Substitutions in a nanobody designed against a phage protein

The target is a phage protein, modelled with this sequence: MMTNMREEFEDRFPIPEGIEWRDTDYFPVQTDNVHVYVALAGVSARYTSMWKAWQASRAALRVELPDDGIEDCRRDWQNSCRDNFDTGYCYATDRITQALQQAGIEVK

The starting nanobody, numbered sequentially rather than by an antibody scheme, is: QLQLVESGGGLVQPGGSLRLSCEASGFTSSPNLMGWYRQAPGKQRELVAFIDSGGGTVYADSVKGRFTISRDNAKNTVYLQMNSLRPEDTAIYYCAAVPFSGYDETFYWGKGTPVTVSS

Co-folded model of the target and the binder:
């Protein structure tokens, strides 16, 4: 989710003074002073590079959960988790998977 | 190969108009910042106008109200409409582009196009 990822990035690395988000990227705030604008363009480029790296890192991030727990639950009862341990395992795995996916982390 | 090719310069009478163009080629994406510098004989190169990929513009005080910068991101081309030209605008006009992408923050320059404002 684009807004959530950007909010997380900006919380970690606050937007530099004189820089703003404009539609699809970061740009210098509008100014009548061309020398100020050119100086801020360098700042915005560095911050944009950090944002691009953040996005690439999140897209490449993957987590693999243990297969044995999920497979054991399904193999042992075919249609459901029947005992308290297997039911708890499957519930926790599903909750963890959902939380990771909402954070933009791929679960293998 | 990265290139900036200017066109549209020439000789014009005071009060006249010219439109400069600069086409950027070889860039993997549209440069974030494109614009114009100028250099008159015996003077230092000075900033004229810049435009970013989001349409934000900045002008030097000496050209505000007379010059208009615009760009076509699909063509990677920047334009400078110069109206009400004065002899003081006589210079070689250089196109500049800065990708400001994650990997390329280098200033790229054209070879320049001469503009002479003289009766």
């Amino acid at each position: 989710m684009m807004t959530n990822m950007r909010e997380e990035f900006e919380d970690r690395f606050p937007i530099p003074e004189g820089i703003e988000w404009r539609d699809t990227d970061y740009f210098p705030v509008q100014t009548d002073n061309v020398h100020v604008y050119v100086a801020l363009a360098g700042v915005s480029a560095r911050y944009t590079s950090m944002w691009k790296a953040w996005q690439a890192s999140r897209a490449a991030l993957r987590v693999e959960l243990p297969d044995d727990g999920i497979e054991d639950c399904r193999r042992d009862w075919q249609n459901s988790c029947r005992d308290n341990f297997d039911t708890g395992y499957c519930y926790a795995t599903d909750r963890i998977t959902q939380a990771l996916q909402q954070a933009g982390i791929e679960v293998k | 190969q990265l290139q900036l090719v200017e066109s549209g310069g020439g000789l014009v009478q005071p009060g006249g108009s010219l439109r400069l163009s600069c086409e950027a080629s070889g860039f993997t994406s549209s440069p974030n910042l494109m614009g114009w510098y100028r250099q008159a004989p015996g003077k230092q190169r000075e900033l004229v106008a810049f435009i970013d990929s989001g349409g934000g513009t900045v002008y030097a005080d000496s050209v505000k109200g007379r010059f208009t910068i615009s760009r076509d991101n699909a063509k990677n081309t920047v334009y400078l409409q110069m109206n009400s030209l004065r002899p003081e605008d006589t210079a070689i006009y250089y196109c500049a582009a800065v990708p400001f992408s994650g990997y390329d923050e280098t200033f790229y320059w054209g070879k320049g196009t001469p503009v002479t404002v003289s009766s």

All structures and binding outcomes described here are computed predictions, with no experiment behind them.

The first trial changes the nanobody's Tyr59 to Phe in CDR2 and Phe107 to Trp in CDR3. Neither original residue has assignable contacts, because the starting design cannot be placed reliably on the target. The pair is predicted to improve binding and gives the new parent sequence. Trp107 rests against target Val38, while Phe59 only grazes target Asp32 and Val34. The larger indole may cover the hydrophobic valine more fully, although this trial alone cannot separate the substitutions.

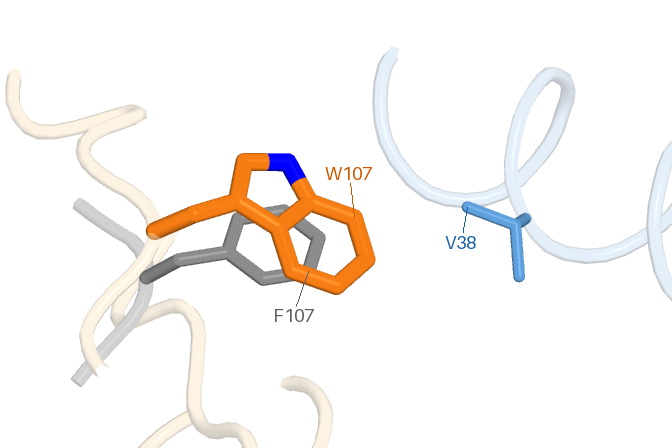
Phe107 to Trp beside target Val38, with the old side chain in gray, the new in orange and the target in blue. Here and below, any dashes link polar atoms that lie close in one sampled model; some don't hold up in repeat predictions, and the text doesn't count them.

The second trial combines Phe50 to Met in CDR2 with Trp107 to Phe, altering two residues that lie against target Val38. The variant is expected to reduce affinity and is discarded. It has no dependable placement, perhaps because a flexible methionine and a smaller ring enclose the valine less well.

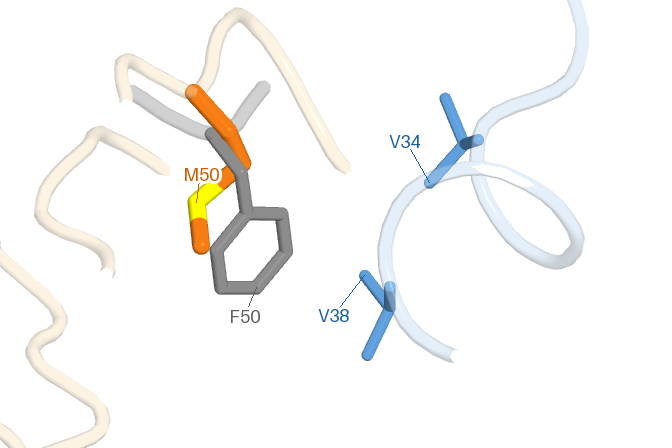
Phe50 to Met near target Val34 and Val38.

The third trial changes Val58 to His in CDR2 and Phe100 to Leu in CDR3. Val58 contacts target Val34 and Tyr37, and Phe100 covers Ala41, Gly42 and Ala45 on a target helix. These substitutions are predicted to weaken binding, so the parent sequence stands. The new contacts are uncertain. Histidine may be too polar for its neighbours, or leucine may fit less well than a flat ring over such small residues.

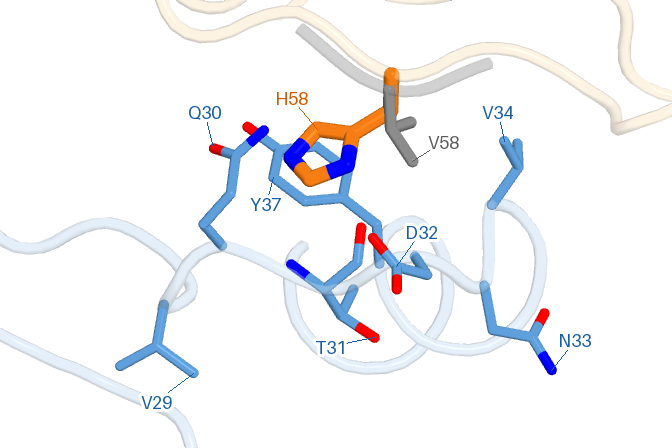
Val58 to His near target Asp32, Asn33, Val34 and Tyr37.

In the fourth trial, Phe50 to Val accompanies Asp52 to Arg, both in CDR2. Phe50 touches target Val38, while Asp52 forms a salt bridge with target Arg22, hydrogen-bonds to target Tyr37 and lies against that ring and target Phe27. The combination is predicted to be deleterious and is dropped. No reliable complex emerges. Reversing the charge beside Arg22 plausibly turns attraction into repulsion, though the loss of the Phe50 ring may also matter.

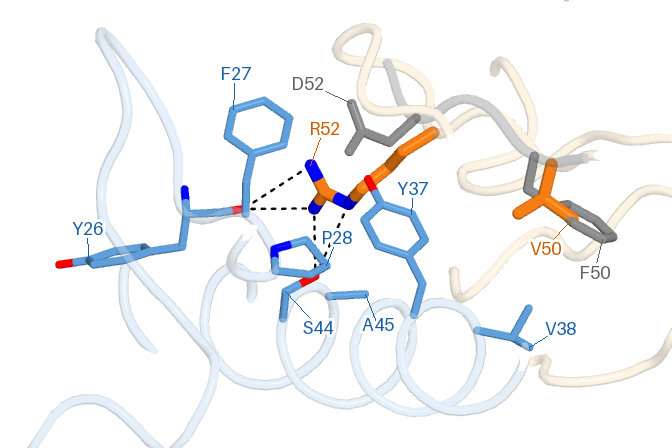
Asp52 to Arg and Phe50 to Val, with target Phe27, Tyr37 and Val38.

The fifth trial returns Phe59 to Tyr, at a position that only brushes target Asp32 and Val34. The substitution is predicted to be neutral, and the parent sequence keeps Phe59. Tyrosine makes the same marginal contacts. Since this variant differs from the start only by Trp107, the tryptophan appears to account for the first trial's gain.

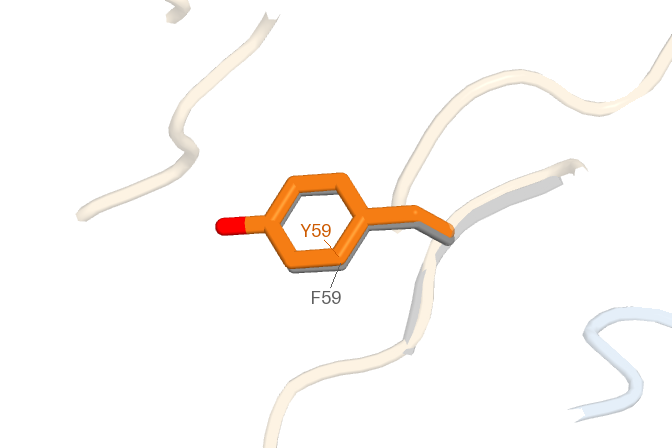
Phe59 to Tyr, with no target residue near enough to be drawn.

The sixth trial pairs Ser53 to Leu in CDR2 with Trp107 to Glu. The serine lightly touches target Phe27, and the tryptophan covers target Val38. The pair is predicted to impair binding and is not kept. The nanobody's position becomes uncertain, probably in part because a carboxylate is a poor partner for valine; leucine's share is unknown.

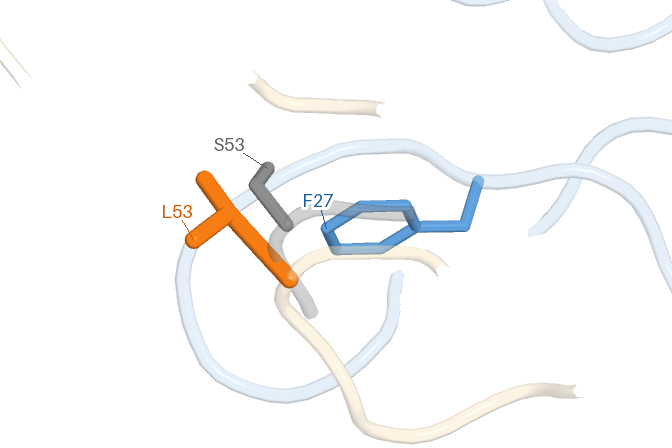
Ser53 to Leu beside target Phe27.

The seventh trial changes only Gly54 to Tyr, where CDR2 skirts target Arg22 and Phe27. This is expected to reduce affinity, and glycine stays. The variant lacks a well-defined binding mode. The loop may have no room for a ring here, or may need a backbone conformation that glycine adopts most easily.

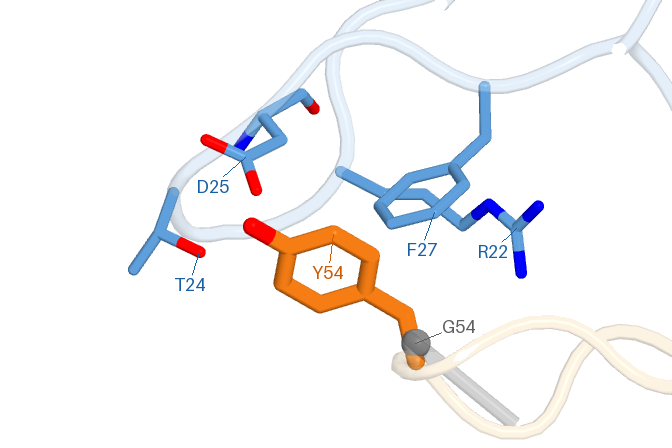
Gly54 to Tyr, overlaid on the parent complex, near target Arg22, Asp25 and Phe27.

The eighth trial changes Gly102 to Asp at a CDR3 position with no persistent target contact. Affinity is expected to stay about the same, and the parent sequence is unchanged. Aspartate finds no lasting partner either, which probably explains why its charge matters little.

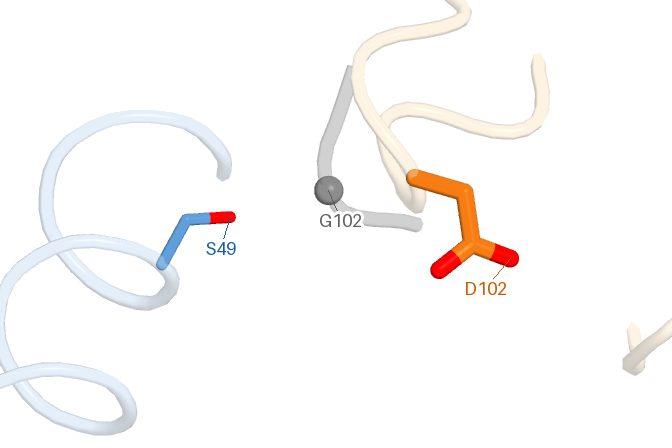
Gly102 to Asp, shown with target Ser49.

Two CDR2 substitutions, Gly56 to Val and Phe59 to Val, make up the ninth trial. Gly56 makes faint contact with target Arg22 and Tyr37, as Phe59 does with target Asp32 and Val34. Together they are predicted to weaken binding and are set aside. No contacts can be assigned with confidence, but a branched side chain in place of glycine could crowd or distort the loop.

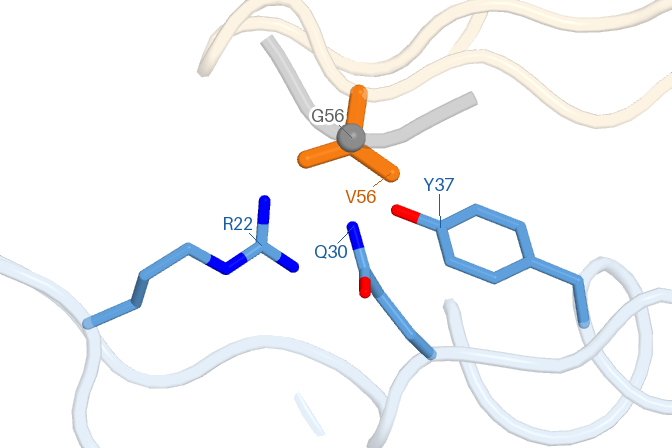
Gly56 to Val near target Arg22, Gln30 and Tyr37.

The tenth trial changes Gly54 to Trp, at the margin of target Arg22 and Phe27, and Val58 to Ser, against target Val34 and Tyr37. The variant is predicted to impair binding and is not carried forward. Its placement is unresolved. Tryptophan may pose the same difficulty as tyrosine at position 54, while serine offers less nonpolar surface than valine.

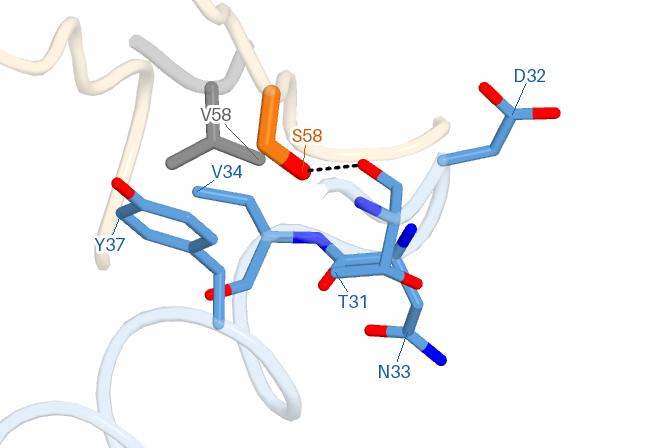
Val58 to Ser beside target Thr31 to Val34 and Tyr37.

The eleventh trial changes Asp52 to Val and Phe100 to Asn, replacing the partner of target Arg22 and Tyr37 and the ring over target Ala41, Gly42 and Ala45. It is predicted to be strongly deleterious, and both original residues stay. No trustworthy complex is obtained. The size of the loss may reflect the removal of a polar anchor and a hydrophobic one at once.

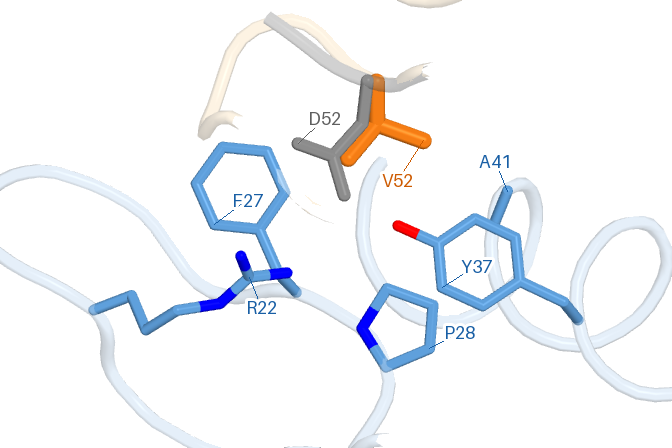
Asp52 to Val, overlaid on the parent complex, with target Arg22, Phe27 and Tyr37.

In the twelfth trial, Gly55 to Val in CDR2 joins Phe100 to Glu. Gly55 just reaches target Arg22, and Phe100 lies on the target helix. The pair is expected to reduce affinity and is discarded. The binding mode is again unclear. Burying a charge against alanine and glycine would be costly, and valine may also restrict the glycine-rich loop.

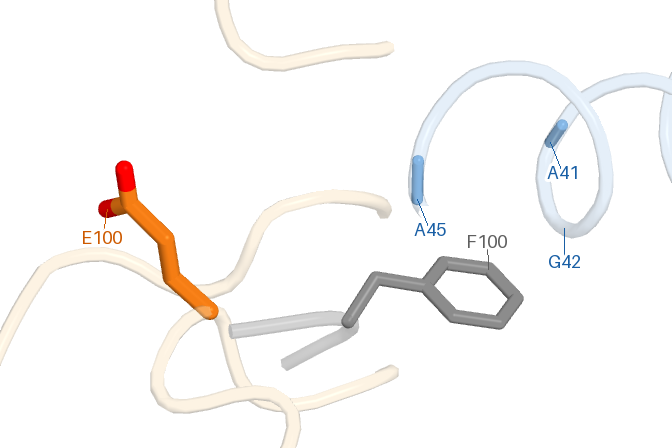
Phe100 to Glu, overlaid on the parent complex, with target Ala41, Gly42 and Ala45.

The thirteenth trial changes Phe50 to Arg, against target Val38, and Ser53 to Ala, at the edge of target Phe27. These are predicted to weaken binding, leaving the parent sequence in place. The variant cannot be positioned reliably. A charge beside a hydrophobic valine is a plausible cause, though the lost serine hydroxyl cannot be excluded.

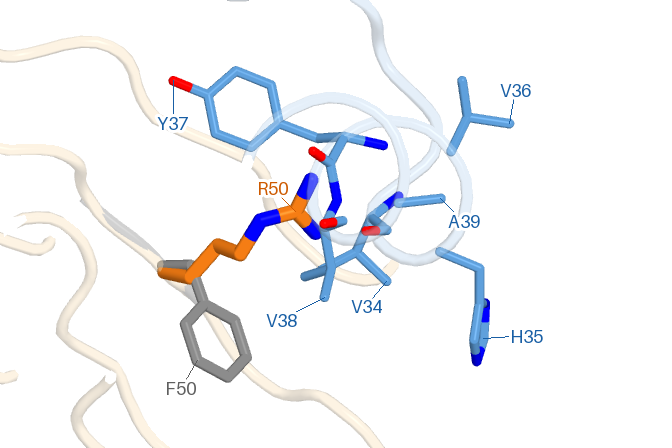
Phe50 to Arg, overlaid on the parent complex, beside target Val34 to Ala39.

The fourteenth trial combines Ile51 to Ala in CDR2 with Phe100 to Tyr. Ile51 has no consistent target contact, whereas Phe100 covers target Ala41, Gly42 and Ala45. The combination is predicted to be beneficial and becomes the parent sequence. Tyr100 keeps the same partners, Ala51 still has none, and the nanobody's framework Lys64 now meets target Asp32. Keeping an aromatic ring seems to suit the helix, but the contacts do not reveal which substitution brings the gain.

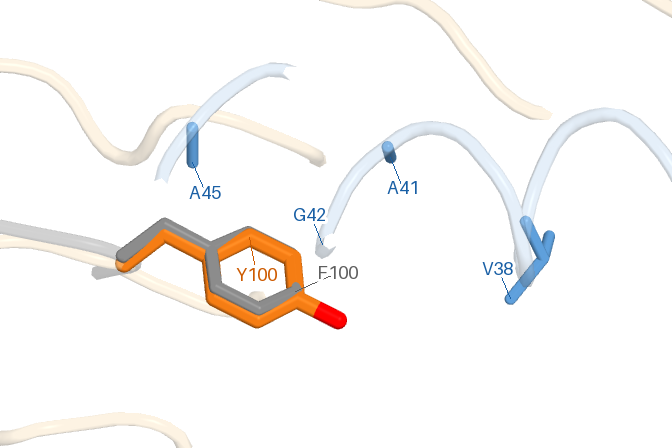
Phe100 to Tyr with target Val38, Ala41, Gly42 and Ala45.

The fifteenth trial changes Gly56 to Glu, where the loop grazes target Arg22 and Tyr37. The substitution is predicted to impair binding, and glycine is retained. Glutamate lies against target Arg22, Gln30 and Tyr37, but forms no salt bridge with the arginine. The added contact may not repay the cost of fitting a side chain here, an explanation that also suits the earlier valine.

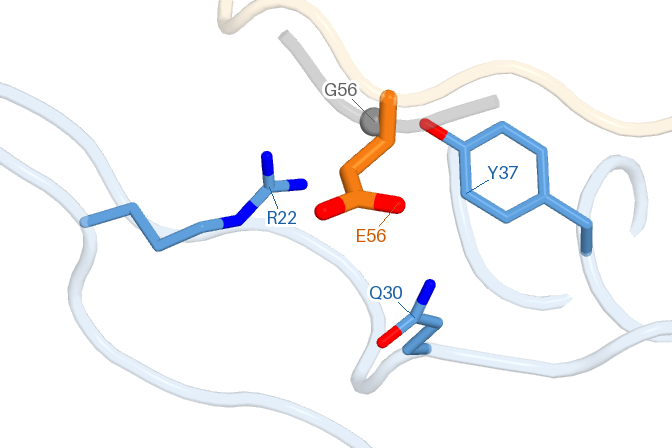
Gly56 to Glu near target Arg22, Gln30 and Tyr37.

The sixteenth trial changes Asn32 to Trp in CDR1, where asparagine only brushes target Phe27, Ala41 and Ala45. This is expected to enhance affinity, and Trp32 enters the parent sequence. It spreads across target Asp25, Phe27, Ala41, Ser44, Ala45 and Thr48, with hydrogen bonds to Ser44 and the backbone of Ala41. The indole probably fills space between the target's strand and helix that asparagine leaves empty.

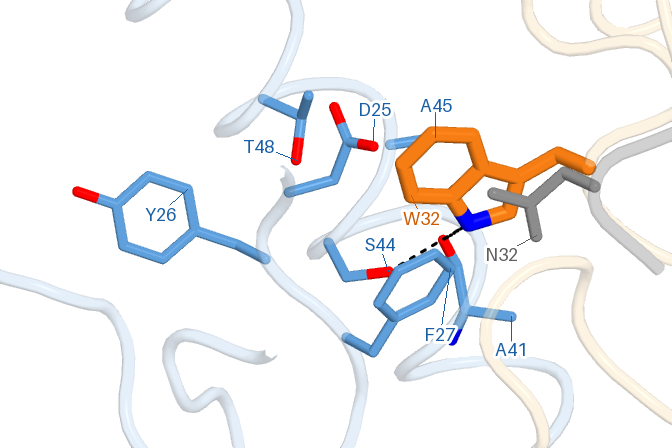
Asn32 to Trp among target Asp25, Phe27, Ala41, Ser44, Ala45 and Thr48.

The seventeenth trial changes Trp32 to Ser, in that space, and Val58 to Phe, against target Val34 and Tyr37. The pair is predicted to weaken binding greatly and is dropped. Ser32 scarcely reaches target Ala41, Phe58 keeps only target Val34, and framework Leu47 loses target His35. Losing the indole's packing and hydrogen bonds probably matters, and a rigid ring may also fit poorly at position 58.

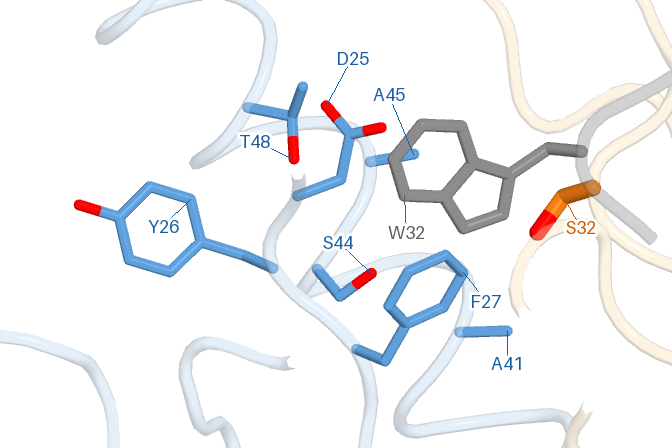
Trp32 to Ser with target Phe27, Ala41, Ser44 and Ala45.

The eighteenth trial pairs Trp32 to Ile with Gly55 to Tyr, replacing the indole between strand and helix and a glycine at the fringe of target Arg22. The variant is expected to reduce affinity and is not kept. Ile32 touches target Phe27, Ser44 and Ala45 without hydrogen bonds, and Tyr55 finds no steady partner. The nanobody's Leu33, Leu47 and Phe50 gain contact with target Tyr37, Val38 and Val34, respectively, but its Gly54 loses a backbone hydrogen bond to target Arg22 and its Tyr100 leaves target Gly42. Isoleucine seems only a partial replacement for tryptophan, and tyrosine may disturb CDR2.

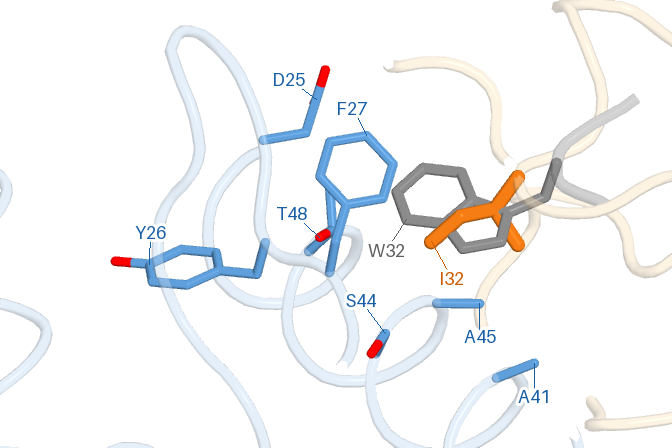
Trp32 to Ile with target Phe27, Ala41, Ser44 and Ala45.

The nineteenth trial changes Val58 to Leu, against target Val34 and Tyr37, and Pro99 to Thr, at a CDR3 position without lasting target contact. The pair is predicted to strengthen binding greatly and is adopted. Leu58 keeps both partners and extends to the target loop at Thr31, Asp32 and Asn33, while Thr99 makes no steady contact. The nanobody's Leu33 gains target Tyr37, and its Phe50 shifts from target Val38 to Val34 and Tyr37. Its Leu47 loses target His35, and its Glu105 loses a salt bridge to target Arg46. Leucine's longer reach is a plausible cause of the gain, but removing proline may also let CDR3 settle differently.

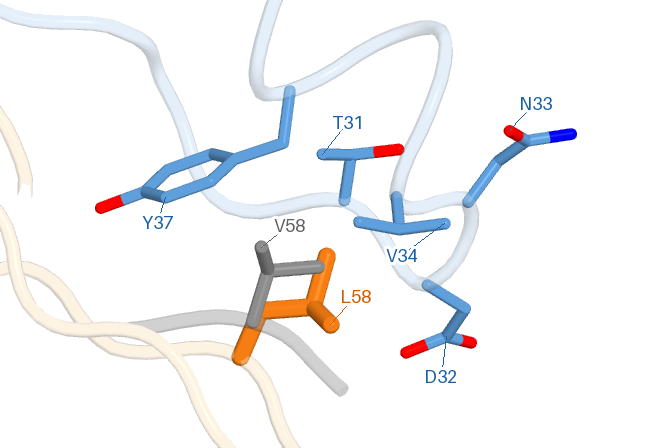
Val58 to Leu beside target Thr31, Asp32, Asn33, Val34 and Tyr37.

The best design therefore carries Trp32, Ala51, Leu58, Phe59, Thr99, Tyr100 and Trp107. Its interface is modelled with confidence, and it is predicted to bind far better than the starting nanobody.

Its sequence is: QLQLVESGGGLVQPGGSLRLSCEASGFTSSPWLMGWYRQAPGKQRELVAFADSGGGTLFADSVKGRFTISRDNAKNTVYLQMNSLRPEDTAIYYCAAVTYSGYDETWYWGKGTPVTVSS

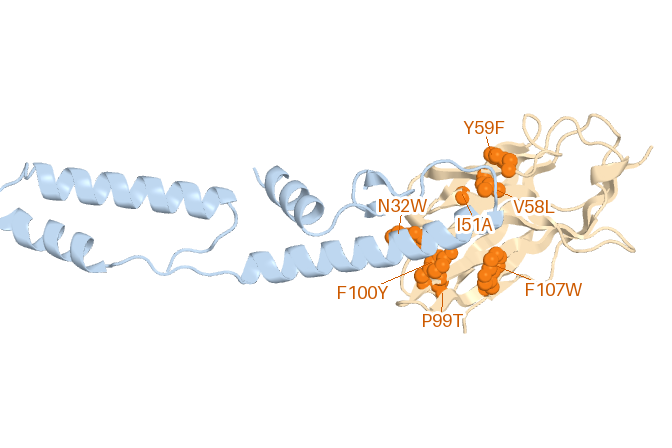
The final complex, with the target in pale blue, the nanobody in pale orange and side chains that differ from the start as orange spheres.

Against this target, the predictions favor aromatic side chains along the helical surface. Tryptophan at nanobody position 32 spans target Phe27 and the helix around Ser44, and tryptophan at 107 covers target Val38; these are the gains traceable to single substitutions. A ring at 100 suits target Ala41, Gly42 and Ala45, with tyrosine also hydrogen-bonding to the backbone of target Val38 in the final model. Target Val34 and Tyr37 favor hydrophobic partners such as the nanobody's Phe50 and Leu58. The nanobody's Asp52 supplies a polar anchor to target Arg22 and Tyr37, and its Lys64 forms a salt bridge with target Asp32.

The predictions disfavor replacing the nanobody's Gly54 or Gly56 with larger residues, even where contact increases. On the weaker evidence of paired substitutions, they also favor keeping its Gly55 and Asp52, and avoiding smaller side chains at 32, polar or aromatic ones at 58, and charged or nonaromatic ones at 50, 100 and 107.